Side-chain preferences of a minibinder against ribonucleotide reductase stimulatory protein

The target was ribonucleotide reductase stimulatory protein, or possibly one domain of it, with the sequence MQLVYFSGTGVTKRIAWRFDGRSLKEYDGGEYVLLFPSYGAPGQGLIPQPVQRFLEKHSGNLRAVAGVGNVTFGPDFCRGAEQVARHYNVPLLAAIDVHAQRHELDKIKRFLEGEKVESILPGA

The site combined a stretch of short helix and loop with a strand and the loop that followed it. The starting design was an 85-residue helical minibinder with the sequence SLREEFEALRREMYRIFAELKKLDPDDPEAIRKRQRLYNISMRLLRILERLPEEDRARAERLLDQAEIAMRGYVAKARAAQAARQ

Predicted starting complex, target first:
Amino acid sequence: MQLVYFSGTGVTKRIAWRFDGRSLKEYDGGEYVLLFPSYGAPGQGLIPQPVQRFLEKHSGNLRAVAGVGNVTFGPDFCRGAEQVARHYNVPLLAAIDVHAQRHELDKIKRFLEGEKVESILPGA
Amino acid sequence: SLREEFEALRREMYRIFAELKKLDPDDPEAIRKRQRLYNISMRLLRILERLPEEDRARAERLLDQAEIAMRGYVAKARAAQAARQ
């Protein structure tokens, strides 16, 4: 299974490259995990417009989501990824701080390899 | 020095964090404090990349500790918001 990513600042791109990830523009079909940052100031957890447009066209093959953010966003940390996971009824695999930790990346790796990984969505 | 700047910013981060924990997460002051913490976190990451190798492991451990504490705050703030619904 492939990883598809969006990156505005390069942090998400560097994480995605660990998994041979493809950008939104490079996606050519097939089942995928979506990795993207939540945008906006602290107090907002926005879904980037390119991600919204991509999902409008390609949600059928979406199998899971992972978010990138900064924990200083407090309650809005990775809220965009939460929203996508809830809306499309797919697991949220990880909420990754900009200083990505190995155990969070391992959850993505396990899912891409076909293992079941429990969603971290609250209230599931 | 970079080491001194790192420690000064880390102390400031924890001072703001202590104040932040006393506030309702939707308080405009809490939002401003989170914005300040964001700026500090980004400066700390830039310093980490520039630190001499002998200082990096300790600096990374200190940032990991701060992340764990912030994740605790994230969970508590979200629970407080959910309880208001």

The binder's second and third helices faced target residues N70 to R79 and A95 to Q101, together with the acidic E82 and E104. All structures and outcomes described here were computed, and none was tested experimentally. Each step mutated the baseline, the best design up to that point.

The sequence containing S41→Y was predicted to bind the target far more loosely. Binder S41, on the second helix, had formed a hydrogen bond to target N70. The variant had no reliable placement, suggesting that the ring did not fit among its existing neighbours.

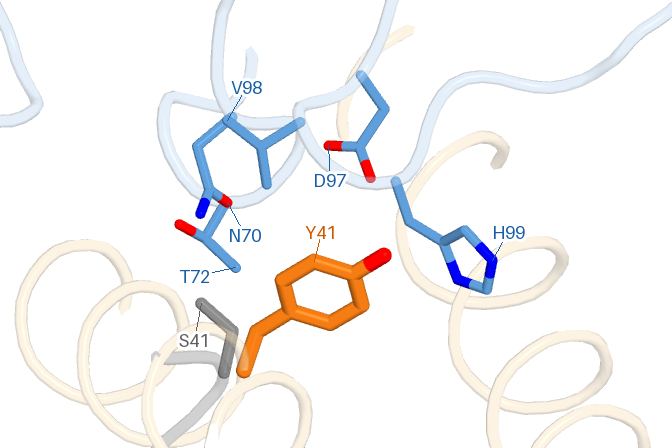
S41→Y overlaid on the earlier pose near target N70, T72 and D97, with the old side chain gray, the new one orange and target residues blue. Throughout, dashed lines are the polar contacts of just the one model drawn; the discussion ignores those that don't recur across predictions.

With S41→A, the binder was expected to bind much less readily. Alanine lacks the hydroxyl that bonded to target N70, and no dependable complex emerged, so smallness alone seemed insufficient.

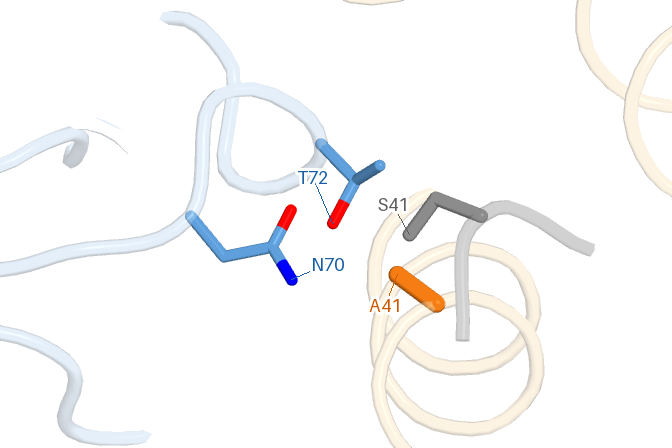
S41→A beside target N70 and T72.

Against the baseline, L63→F with M70→T gave far weaker predicted binding. On the third helix, binder L63 had only grazed target H99, whereas M70 lay against target V71 and T72. The variant's position was uncertain, and the two mutations could not be separated.

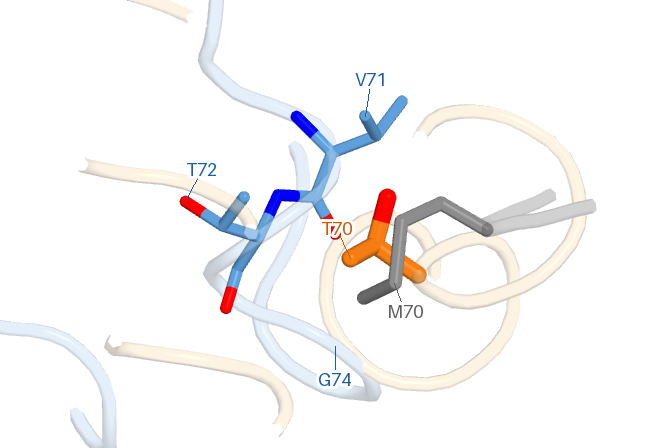
M70→T overlaid on the earlier pose near target V71, T72 and G74.

On the next prediction, R71→I would make binding much weaker. Binder R71 had rested against target V71 and F77, hydrogen-bonded to the A95 backbone and formed a salt bridge with E104. Isoleucine has neither that reach nor the polar tip, which may explain why no clear binding arrangement was found.

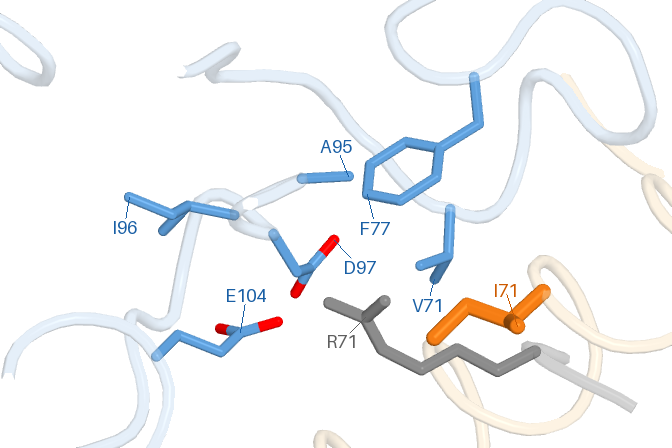
R71→I overlaid on the earlier pose near target V71, F77, A95 and E104.

The computed outcome of V74→I for engagement of the target was an improvement. Binder V74 had touched target G74 and F77, and isoleucine kept both contacts while also reaching V71. Its extra carbon probably filled this nonpolar patch more completely. I74 entered the baseline.

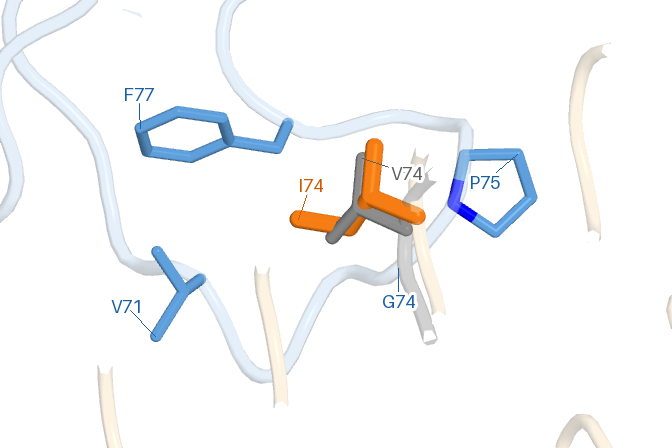
V74→I among target V71, G74 and F77.

Of the new baseline and its S41→Y variant, the better predicted binder was the baseline, by far. Replacing the serine that bonded to target N70 again left the complex poorly defined, despite the added packing from binder I74.

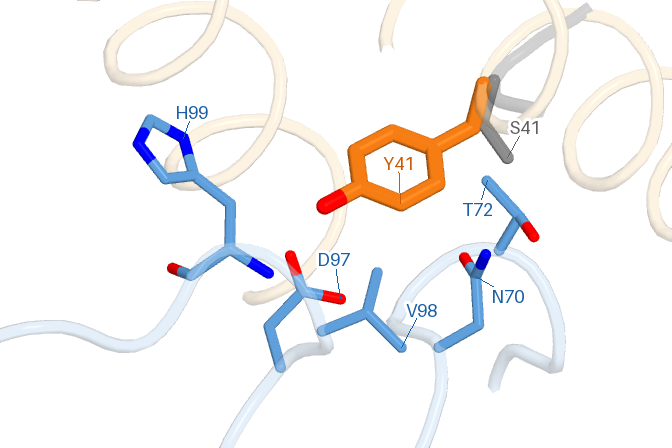
S41→Y overlaid on the earlier pose near target N70, T72 and D97.

The sequence containing M70→H was modelled as binding far more loosely, and had no trustworthy placement. A rigid, polar ring was presumably a poor substitute for the flexible methionine lying across target V71 and T72.

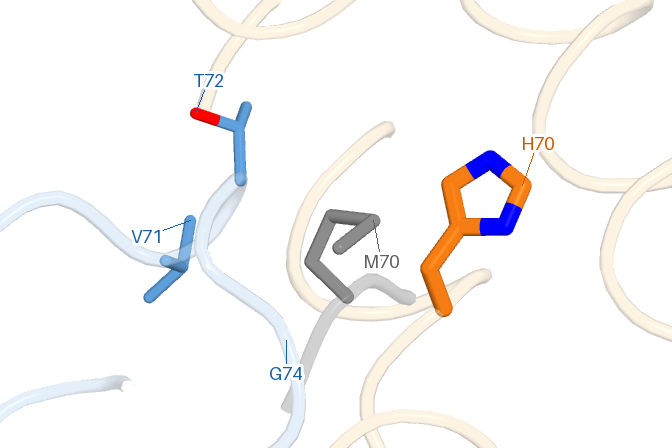
M70→H overlaid on the earlier pose near target V71 and T72.

Carrying I74→V and Q81→K, the binder was predicted to bind much less readily. The first mutation undid the extension toward target V71. The second replaced a glutamine resting on target P75 with a positive charge, potentially close to target R79. Either could have contributed, and no reliable structure showed how.

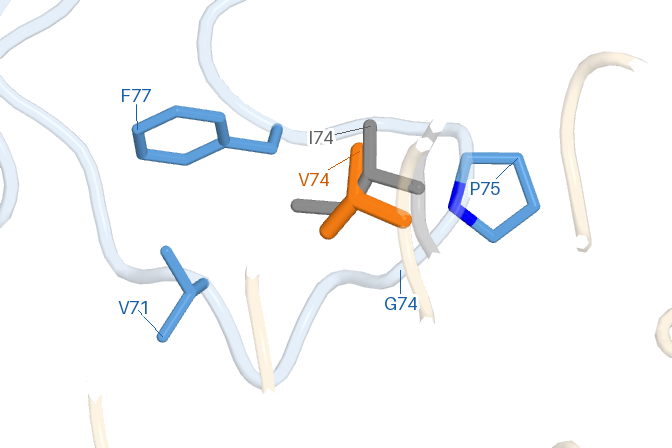
I74→V among target V71, G74 and F77.

Relative to the baseline, R78→A was far weaker in predicted binding. Binder R78 had lain against target P75, hydrogen-bonded to the backbone of P75 and F77, and paired with E82. The variant did not dock convincingly, suggesting that these interactions outweighed any repulsion from target R79.

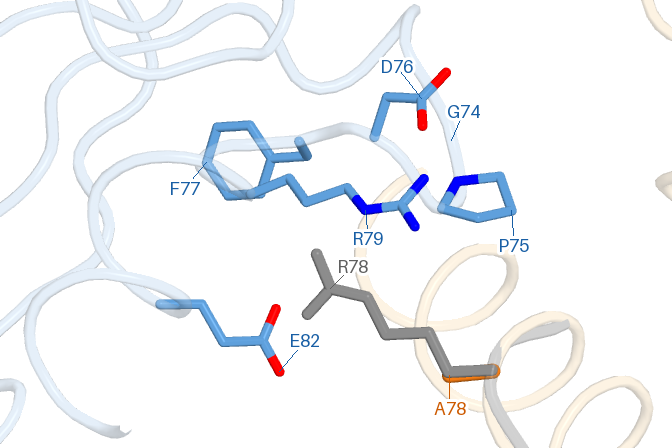
R78→A beside target P75, F77, R79 and E82.

According to the model, M70→S would weaken binding greatly. Serine offered little surface to cover target V71 and T72, and the complex was again uncertain. With the threonine and histidine variants, this pointed to a need for a long nonpolar side chain.

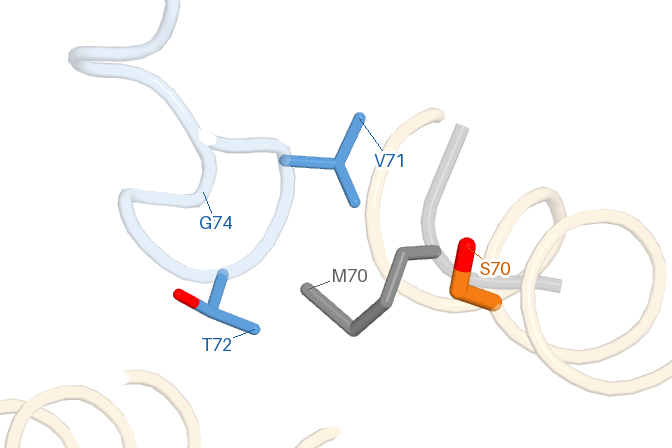
M70→S overlaid on the earlier pose near target V71 and T72.

The predicted outcome of Q81→P was a large loss of engagement. Glutamine had touched target P75, but proline made no consistent contact. Binder R34 also lost its contact with P75, and binder R71 its salt bridge to target E104. Proline, which lacks a backbone NH, may have distorted the end of the third helix.

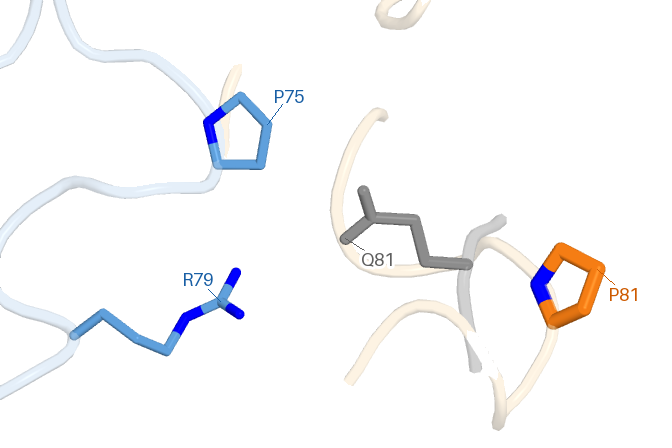
Q81→P near target P75 and R79.

Between the baseline and the R78→D variant, predicted binding strongly favored the baseline. Aspartate could not donate arginine's hydrogen bonds to the target backbone and would be expected to repel target E82. No credible placement was obtained.

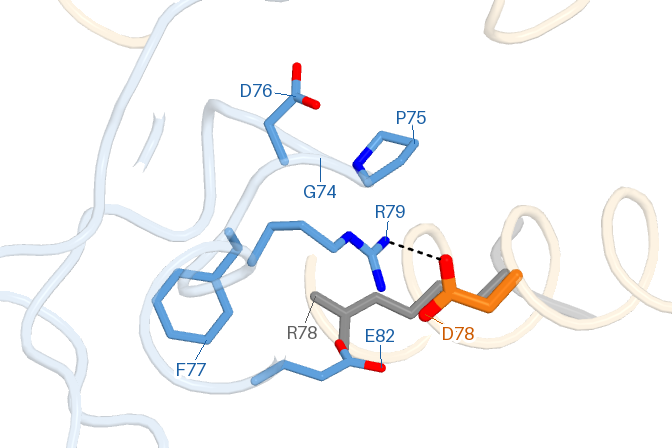
R78→D beside target P75, F77, R79 and E82.

The sequence containing R78→N was expected to bind far more loosely, and its position was likewise unresolved. Asparagine can donate hydrogen bonds but is short and neutral. The three replacements together implied that reaching the target's P75 and F77 backbone and E82 took arginine's length and charge.

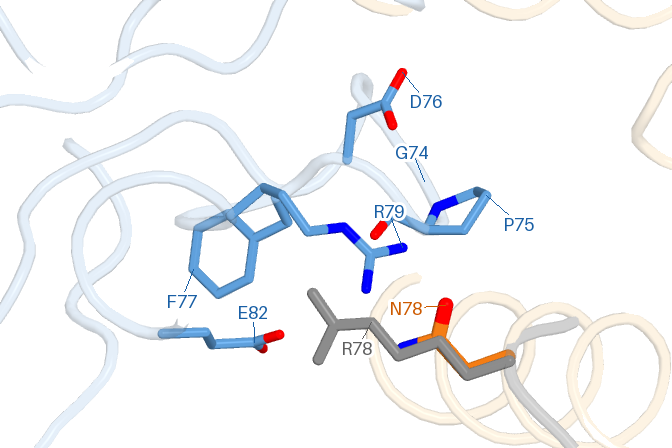
R78→N overlaid on the earlier pose near target P75, F77 and E82.

With D64→T, the binder was predicted to bind more readily. Binder D64, on the third helix, had hydrogen-bonded to target H99, whereas threonine sat against target Q101. Binder L63 gained packing on H99, although R71 lost its salt bridge to target E104. Closer packing against this loop, or less negative charge near an acidic surface, may have compensated. T64 was carried forward.

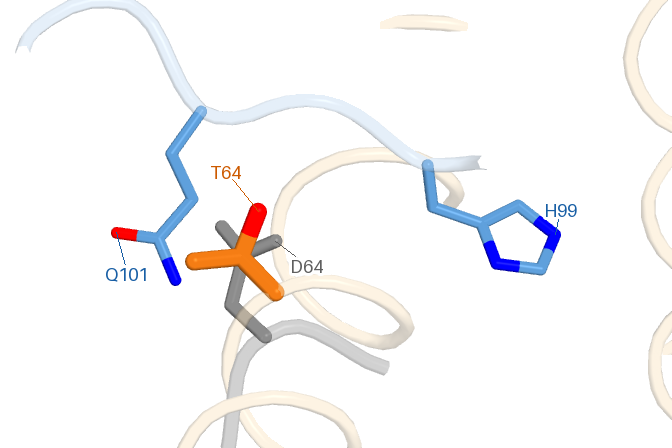
D64→T beside target H99 and Q101.

Compared with this baseline, S41→Y gave far weaker computed binding. The serine bond to target N70 was again sacrificed and no stable placement appeared, so binder T64 had evidently not made the ring acceptable.

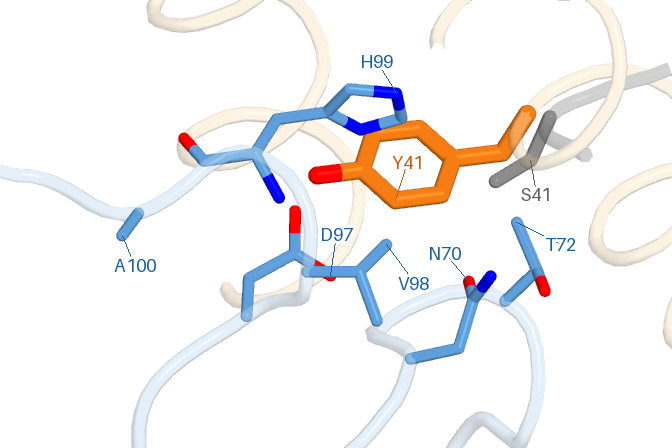
S41→Y overlaid on the earlier pose near target N70, D97 and H99.

On prediction, S41→T with E67→N would make binding much weaker. Binder T41 only brushed target N70 and T72, without serine's hydrogen bond. Binder E67, on the third helix, had lain against target V71, D97 and Q101 and bonded to Q101, despite sharing the charge of D97. Asparagine kept only a new hydrogen bond to D97, while binder R71 regained its bridge to target E104. The lost contacts may have outweighed these gains, but neither mutation was isolated.

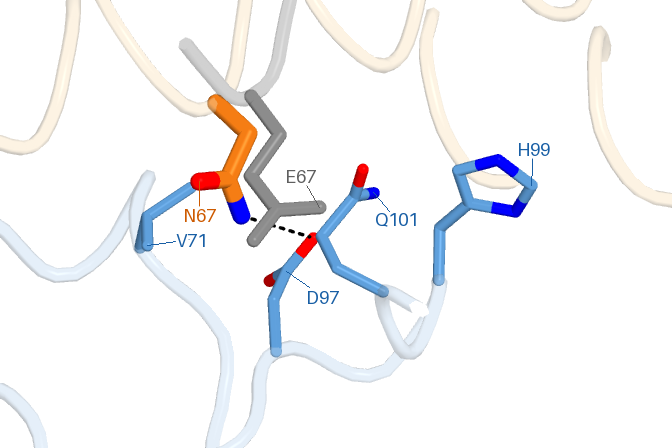
E67→N among target V71, D97 and Q101.

The modelled outcome of S41→Y with E67→D was an improvement in engagement. Binder Y41 gave up the bond to target N70 but settled against V71, T72 and D97, hydrogen-bonding to D97. The shorter binder D67 withdrew from target V71 and Q101, remaining near the like-charged D97. Binder E60 gained a hydrogen bond to target H99, and the bridge from binder R71 to target E104 returned. Since tyrosine alone had fared badly on the same baseline, shortening residue 67 plausibly vacated the space the ring needed. E67→D was never tried alone. Both mutations were kept.

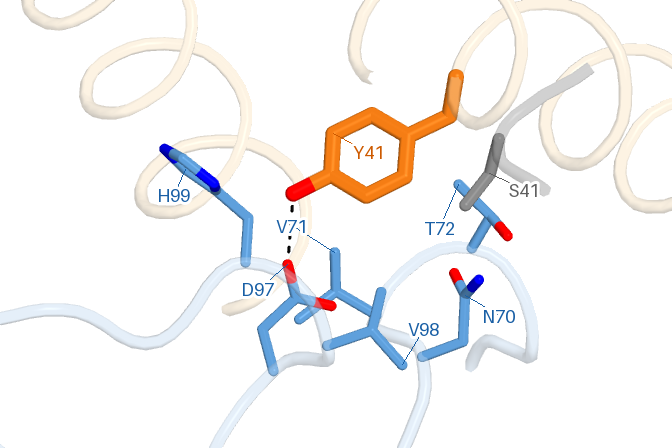
S41→Y among target N70, V71, T72 and D97.

The best design overall thus combined S41→Y, D64→T, E67→D and V74→I. It was predicted to bind far better than the starting design, with a confidently modelled interface in which binder T64 also hydrogen-bonded to target Q101. Its sequence was SLREEFEALRREMYRIFAELKKLDPDDPEAIRKRQRLYNIYMRLLRILERLPEEDRARAERLLTQADIAMRGYIAKARAAQAARQ

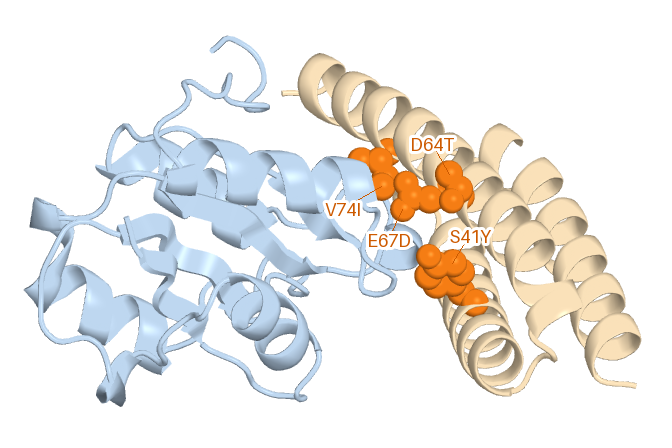
The final complex, with the target pale blue, the binder pale orange and side chains differing from the start shown as orange spheres.

Taken together, the predictions favored nonpolar cover over target V71, T72, G74 and F77, supplied by methionine at binder position 70 and isoleucine at 74. They favored arginines at binder positions 71 and 78, long enough to reach both the target backbone and E104 or E82. Threonine at binder position 64 suited the target loop bearing H99 and Q101, and glutamine at 81 suited target P75 and R79. Binder positions 41 and 67 were best treated as a pair: serine with glutamate was workable, but tyrosine with aspartate, bonding to target D97 through the ring's hydroxyl, was preferred. The predictions argued against shortening either arginine, placing small or polar residues at binder position 70, introducing proline at 81, or using alanine or tyrosine at 41 while glutamate remained at 67.